Nanobody substitutions at the surface of HypC

The nanobody covers a largely hydrophobic surface of the bacterial hydrogenase maturation factor HypC, where strands and loops display phenylalanines and isoleucines alongside a few polar side chains. All structures and outcomes here are computed, and none rests on a binding measurement.

Target sequence: MCLAIPGKIVEFEEKNGIRIGKVDFGGVTRQVFLDFVPEARVDDFVLVHVGFAISRLDEAEAERTYRALESMGVLDEEPGGGPGPEPDPTR

Starting binder: QVQLVESGGGLVQPGGSLRLSCVASGFSDDYSNTYLMGWFRQAPGKEREGLSRILIGYGDLTSYSDSVKGRFTISRDNAKNTVYLQMNSLKPEDTAVYYCARADAEDILENPFPYWGQGTQVTVSS

Predicted complex (target, then binder):
């Protein structure tokens, strides 16, 4: 089971019962299925597993989740193909 | 080589029930893949409407459109590569061709649901 990474919804569309959005993972955006978080809107945070948003987070939850992942060193492998490894840029 | 086949459609009276099945074959999955299966419908002269989806490979999360929530239930049988749609309390406005579809994570960028079945007709009429 792969990690689920928090990201922020920057835009989305809902058409014919399908919700797809762009989610920002600290400067890198990816398209994400939002079907399982129907209440989520632009600027909300979501927890994303392999391109599927699985839950909505408030900002405090997203921050705590991000810090936990950072402290475990698992964010060295950027989920969206981000910049190279930067083991401790913001801790 | 990949195929999705729906079955279980038919004619039913209002208030009745039907169970649709979608059998998947030919997909080259290893057991660690995460993917989406869903049910859609299209009535004559209307756009195709997403009804329900299930996320396979990660907790079997489900979602439903407001039009069917509480009446329809999506489920699956992993051993048979089959996804079901149990439809209860059917109404005349549920009359449509019902399709199953599959989306892999890699497909999001170009076509969110590139794999579709042929459809099965559901007619709700008194």
């Amino acid at each position: 089971m792969c990690l689920a990474i928090p990201g922020k919804i920057v835009e989305f569309e809902e058409k014919n019962g399908i919700r797809i959005g762009k989610v920002d993972f600290g400067g890198v955006t990816r398209q994400v299925f939002l079907d399982f978080v129907p209440e989520a809107r632009v600027d909300d945070f979501v927890l994303v597993h392999v391109g599927f948003a699985i839950s909505r987070l408030d900002e405090a939850e997203a921050e705590r989740t991000y810090r936990a992942l950072e402290s475990m060193g698992v964010l060295d492998e950027e989920p969206g193909g981000g910049p190279g490894p930067e083991p401790d840029p913001t801790r | 080589q990949v195929q999705l086949v729906e079955s279980g459609g038919g004619l039913v009276q209002p208030g009745g029930s039907l169970r649709l099945s979608c059998v998947a074959s030919g997909f080259s999955d290893d057991y660690s893949n995460t993917y989406l299966m869903g049910w859609f419908r299209q009535a004559p002269g209307k756009e195709r409407e997403g009804l329900s989806r299930i996320l396979i490979g990660y907790g079997d999360l489900t979602s439903y459109s407001d039009s069917v929530k509480g009446r329809f239930t999506i489920s699956r049988d992993n051993a048979k590569n089959t996804v079901y749609l149990q439809m209860n309390s059917l109404k005349p406005e549920d009359t449509a061709v019902y399709y199953c579809a599959r989306a892999d994570a890699e497909d999001i960028l170009e076509n969110p649901f590139p794999y579709w079945g042929q459809g099965t007709q559901v007619t709700v009429s008194s």

Numbering is sequential along each chain, without an antibody scheme. Each variant is made from the running best, initially the starting binder, and substitutions are always in the binder.

In the binder's CDR2, Gly57 has no steady target contact, while Tyr58 rests against target His49 and Ile54. Is G57A+Y58I likely to make the binder stickier toward the target?

Result: No, it is predicted to be less sticky. No reliable pose emerges. Losing the aromatic ring or the flexibility of glycine could be responsible.

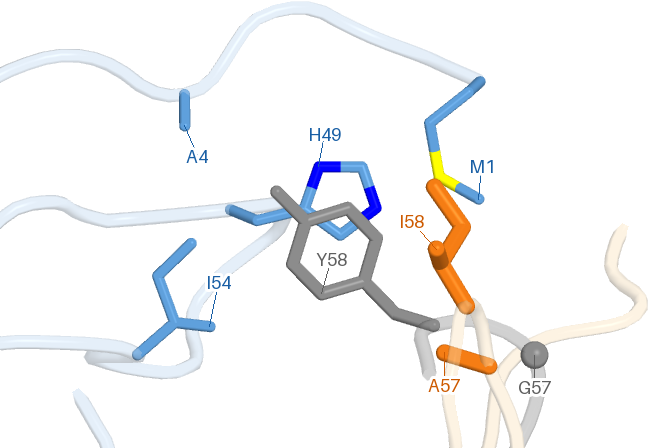
G57A+Y58I laid onto the earlier pose near target Met1, Ala4, His49 and Ile54, with old side chains gray, new ones orange and target residues blue. Here and below, any dashes link polar atoms that lie close in one sampled model; only those that persist from model to model count as bonds in the text.

Binder Leu109, in CDR3, lies against target Gln31. Does L109N raise, lower or preserve predicted binding?

Result: It raises it, and L109N is carried forward. Asn109 makes no steady target contact, so the contacts do not explain the gain. A polar amide may simply suit this spot better than leucine.

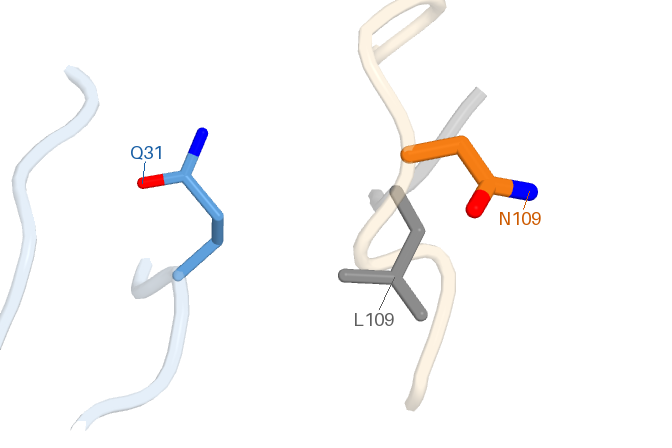
L109N beside target Gln31.

Binder Leu55, in CDR2, touches target Phe36 and Phe52. If L55F went into the binder, would the complex be more or less stable?

Result: Far less stable, by prediction. The binder cannot be placed with confidence, which suggests that the space beside these two rings cannot take a third.

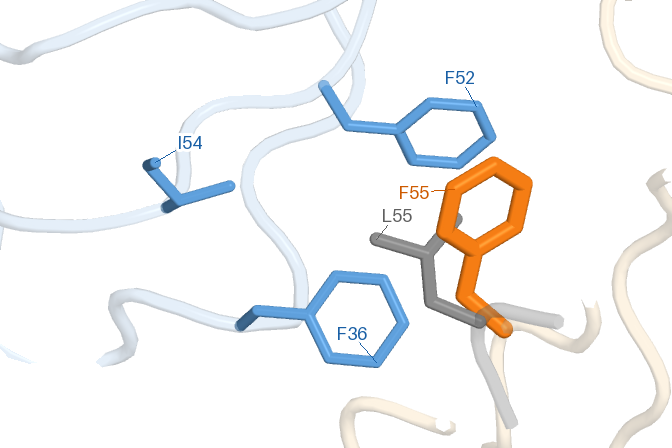
L55F with target Phe36, Phe52 and Ile54.

Binder Leu61, in CDR2, meets target Phe36 and Ile54, while Asp107 in CDR3 has no lasting contact. Would the L61W+D107K variant bind more weakly or more strongly than the running best?

Result: Much more weakly, the prediction says, and its pose is uncertain. Tryptophan may crowd the interface, but the charge reversal could also contribute.

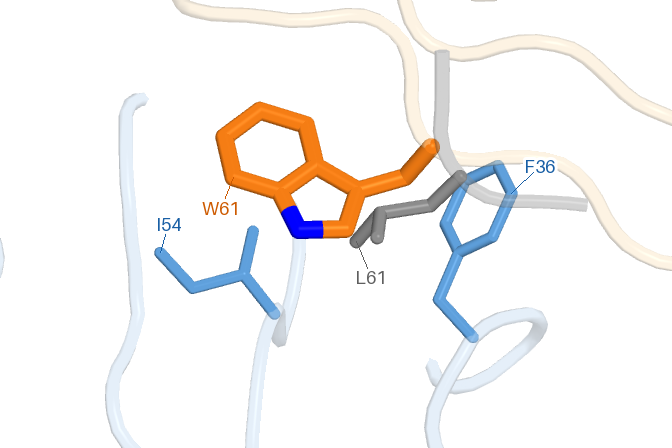
L61W with target Phe36 and Ile54.

Binder Leu36, in CDR1, touches target Phe33, Phe36 and Phe52, and Phe113 in CDR3 touches target Ile18. How does L36A+F113Y stack up against the running best?

Result: Ahead on predicted binding, and both substitutions are kept. Ala36 retains target Phe36 and Phe52, while Tyr113 reaches Phe33 as well as Ile18. Binder Arg53 gains contact with target Phe36, and binder Ser63 hydrogen-bonds to the backbone of target Asp35. The smaller alanine may let this target loop settle closer, though neither substitution can be credited alone.

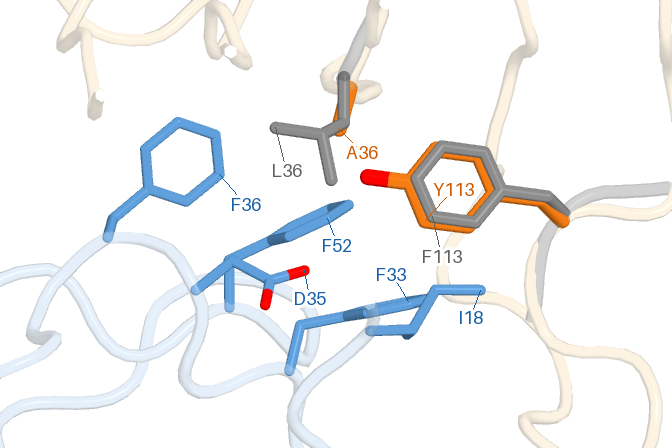
L36A+F113Y with target Ile18, Phe33, Asp35, Phe36 and Phe52.

Binder Ala105, in CDR3, now sits against target Phe33, Gly51 and Phe52. What happens to binding in the A105Y variant?

Result: It is expected to stay put, and Ala105 remains. Tyr105 touches target Val50 instead, and binder Pro112 loses target Ile18. The ring seems to trade one set of contacts for another.

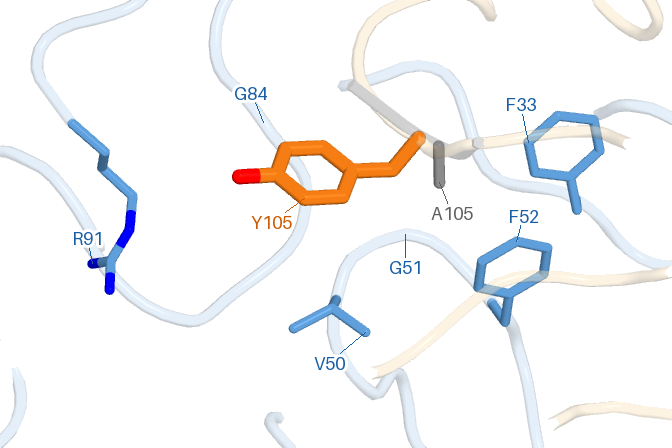
A105Y with target residues including Phe33, Val50, Gly51 and Phe52.

Binder Tyr58 covers target His49 and Ile54, and binder Tyr113 covers target Ile18 and Phe33. Is Y58V+Y113T likely to make the binder stickier?

Result: No, it is predicted to be far less sticky. Val58 keeps only His49, and Thr113 has no steady contact. Binder Pro112 loses target Ile18 and Phe33, although binder Pro114 picks up Ile18. The short side chains probably cannot span the gaps that the rings fill.

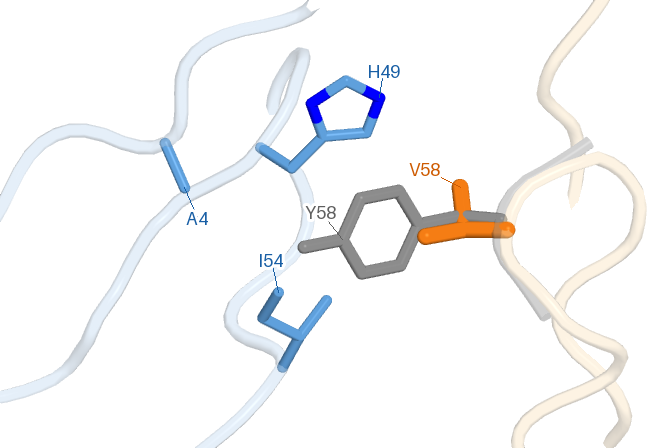
Y58V with target Ala4, His49 and Ile54.

Binder Tyr35, in CDR1, only grazes target Phe52, while binder Leu61 contacts target Phe36 and Ile54. Does Y35W+L61W raise, lower or preserve predicted binding?

Result: It lowers it. Trp35 remains marginal, and Trp61 keeps Ile54 but loses Phe36. Binder Arg48 gains a hydrogen bond to the backbone of target Asn16, and binder Ala103 meets target Phe52, without making up the deficit. Both Trp61 variants fall behind, hinting that leucine fits better, though neither isolates it.

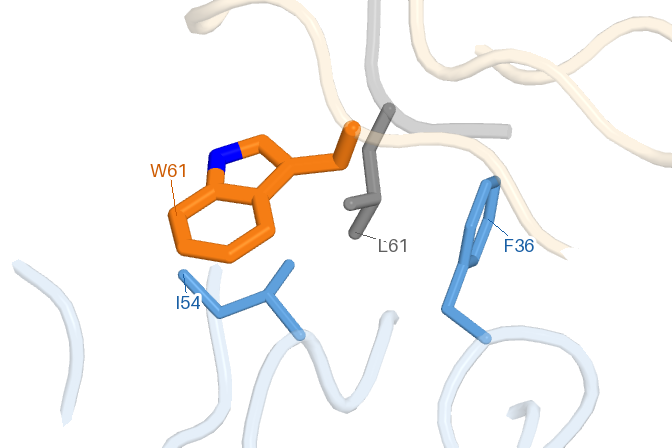
L61W beside target Phe36 and Ile54.

Binder Asp30, in CDR1, makes no steady contact, while Ile108 in CDR3 nestles among target Ile20, Gln31, Val32 and Phe33. With D30S+I108L, would the complex be more or less stable?

Result: More stable as modelled, and both substitutions are carried forward. Leu108 touches the same four residues, and Ser30 still has no steady partner. Binder Gly50 gains a backbone-to-backbone hydrogen bond with target Asn16, and binder Asn109 hydrogen-bonds to target Gln31. Leucine's shape may adjust the seating, or removing a negative charge may help against this acidic target.

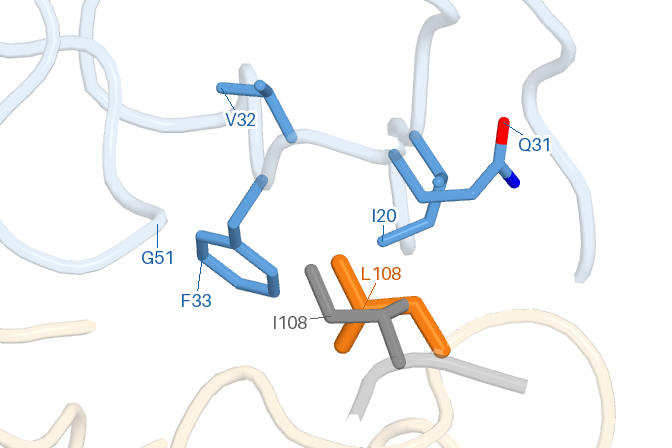
I108L with target Ile20, Gln31, Val32, Phe33 and Gly51.

Binder Asp104, in CDR3, brushes target Phe52, and binder Leu108 contacts target Ile20 and Gln31 through Phe33. Would D104I+L108M bind more weakly or more strongly than the running best?

Result: More weakly, by prediction. Ile104 only skims target Phe33, Met108 exchanges target Ile20 for Gly51, and the bond between binder Gly50 and target Asn16 disappears. Unbranched methionine may fill the site less snugly, though either substitution could be at fault.

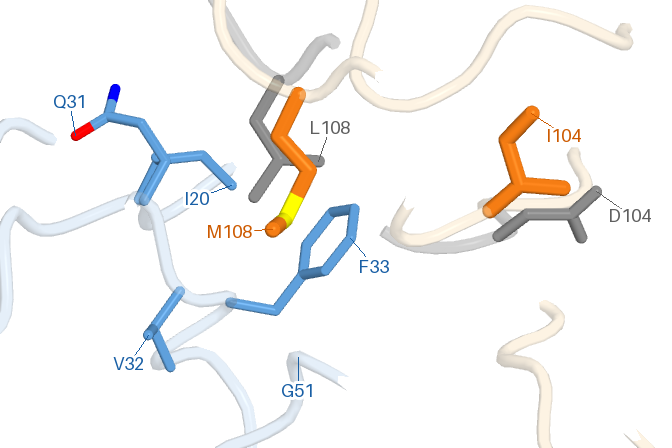
D104I+L108M with target Ile20, Gln31, Val32, Phe33 and Gly51.

In CDR2, Tyr58 leans on target His49 and Ile54, and Thr62 hardly reaches target Phe36. How does Y58W+T62V stack up against the running best?

Result: Behind it on computed binding. Both new side chains keep the old partners, but binder Gly50 loses its bond to target Asn16. The larger ring might shift the binder, but the local contacts offer no clear explanation.

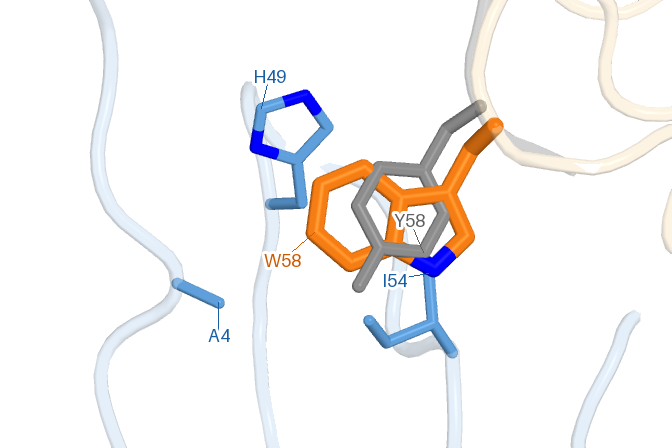
Y58W with target Ala4, His49 and Ile54.

Binder Leu108 sits among target Ile20, Gln31, Val32 and Phe33. What happens to binding in the L108Q variant?

Result: It is predicted to go down. Gln108 hydrogen-bonds to the Gln31 backbone and still touches Gln31 and Phe33, but gives up Ile20 and Val32. Binder Gly50 and Asn109 also lose their hydrogen bonds to the target. One new polar bond apparently cannot replace the hydrophobic fit.

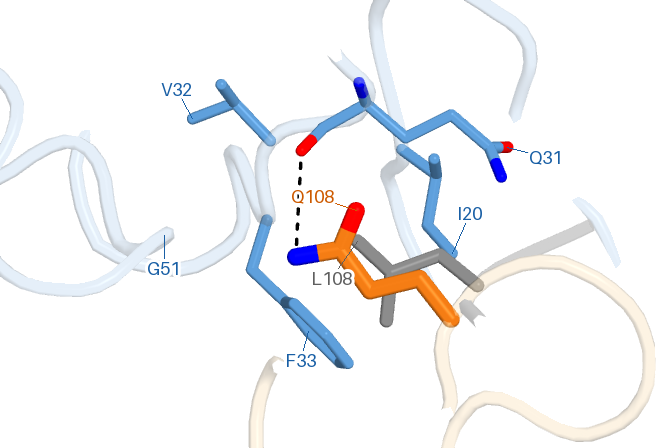
L108Q with target Ile20, Gln31, Val32, Phe33 and Gly51.

Binder Leu55 and Leu61 share target Phe36, and touch Phe52 and Ile54 respectively. Is L55A+L61R likely to make the binder stickier?

Result: No, it is expected to be much less sticky, with no dependable pose. Shrinking one leucine and replacing the other with a charged residue plausibly dismantles a hydrophobic cluster.

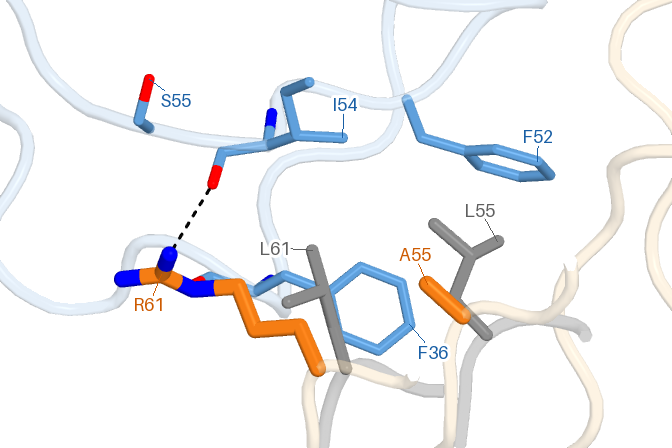
L55A+L61R with target Phe36, Phe52, Ile54 and Ser55.

Binder Arg53, in CDR2, lies along target Asp35 and Phe36, and binder Leu108 touches target Ile20 and Gln31 through Phe33. Does R53Q+L108I raise, lower or preserve predicted binding?

Result: It roughly preserves it, and the running best is unchanged. Both positions keep their partners, and Gln53 adds a hydrogen bond to Asp35. Binder Ser63 trades its hydrogen bond to Asp35 for simple contact, and binder Pro112 loses target Ile18. A positive charge at binder position 53 appears dispensable.

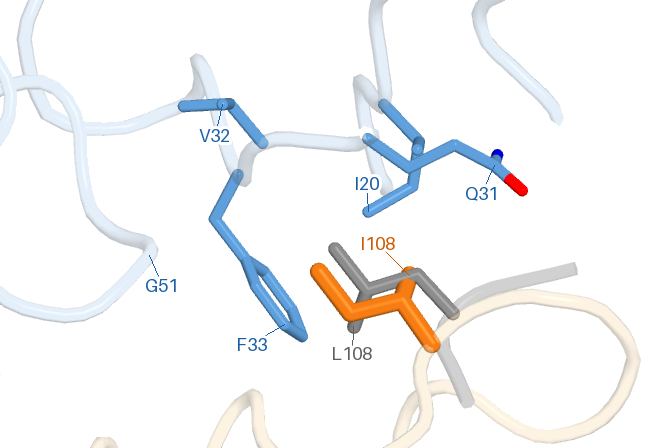
L108I with target Ile20, Gln31, Val32, Phe33 and Gly51.

Binder Ala36 and Leu55 both contact target Phe36 and Phe52. If A36I+L55P went in, would the complex be more or less stable?

Result: Less stable, as computed. Both keep those contacts, and Ile36 adds target Phe33. Target Phe52 gains binder Tyr58 and Leu61 but loses Ala105. Binder Asn109 loses its hydrogen bond, and binder Pro112 leaves target Ile18. Extra bulk at 36 or proline's constrained backbone may rearrange the packing unfavorably.

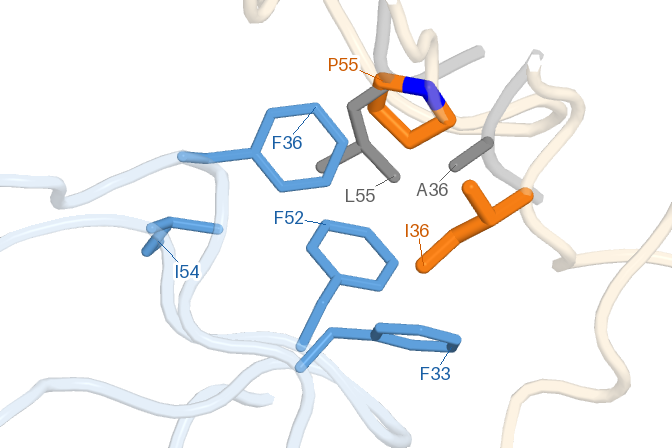
A36I+L55P with target Phe33, Phe36, Phe52 and Ile54.

Binder Leu55 meets target Phe36 and Phe52, and binder Ala105 meets target Gly51 and Phe52. Would L55F+A105I bind more weakly or more strongly than the running best?

Result: Far more weakly, by prediction, and no trustworthy pose is found. L55F alone also causes a large drop, so crowding at 55 is the likelier cause.

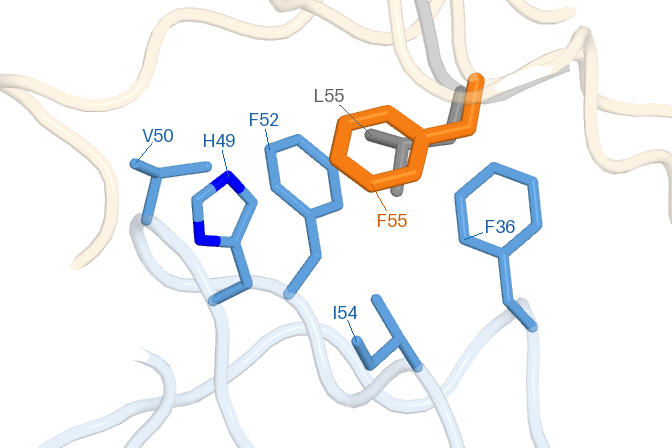
L55F with target Phe36, His49, Val50, Phe52 and Ile54.

Binder Arg53 rests on target Asp35 and Phe36. How does R53N stack up against the running best?

Result: Behind it on predicted binding. Asn53 hydrogen-bonds to Asp35 and touches Phe36, but binder Ala105 loses target Gly51, and binder Leu108 loses target Ile20 and Gln31. Shorter than arginine or glutamine, asparagine may reach Asp35 only at some cost to CDR3 packing.

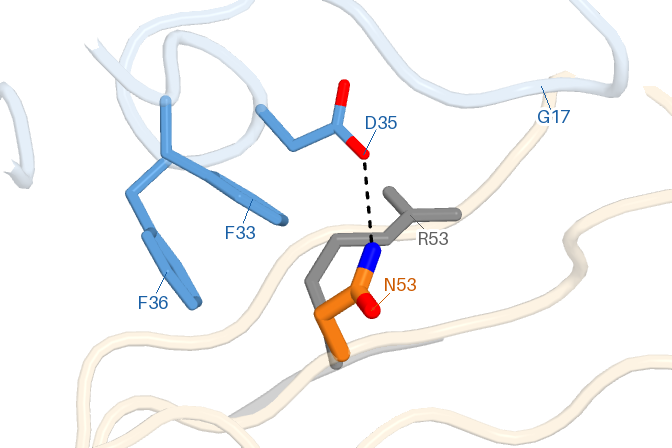
R53N with target Gly17, Phe33, Asp35 and Phe36.

The best design overall carries D30S+L36A+I108L+L109N+F113Y. It is predicted to bind far better than the start, with a confidently modelled interface.

Final binder: QVQLVESGGGLVQPGGSLRLSCVASGFSDSYSNTYAMGWFRQAPGKEREGLSRILIGYGDLTSYSDSVKGRFTISRDNAKNTVYLQMNSLKPEDTAVYYCARADAEDLNENPYPYWGQGTQVTVSS

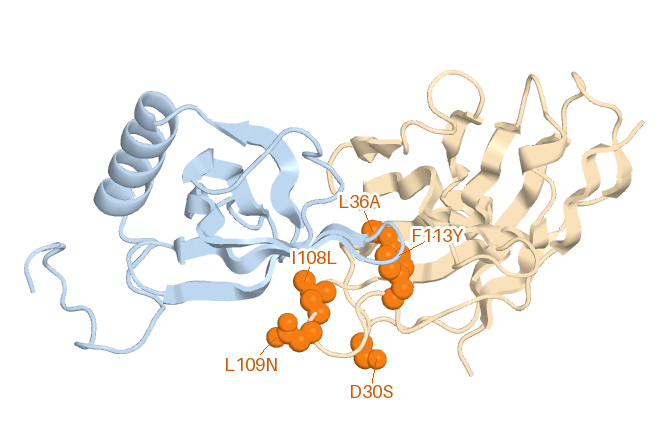
The whole final complex, with the target pale blue, the binder pale orange and side chains that differ from the start as orange spheres.

Against HypC, the predictions favor closely sized hydrophobic side chains around target Phe33, Phe36 and Phe52. On the binder, that means leucines at 55 and 61, with Tyr58 covering target His49 and Ile54. It also means a small Ala36 together with Tyr113, whose ring spans target Ile18 and Phe33. Binder position 108 does best with a branched hydrophobic residue. Polar side chains suit the positions facing polar partners: asparagine at 109 beside target Gln31, and arginine or probably glutamine at 53 beside target Asp35.

The predictions disfavor phenylalanine at binder position 55, glutamine at 108 and asparagine at 53, and show no gain from tyrosine at 105. Paired substitutions also argue, less directly, against alanine or proline at 55, bulky or charged residues at 61, and replacing the rings at 58 and 113 with short side chains.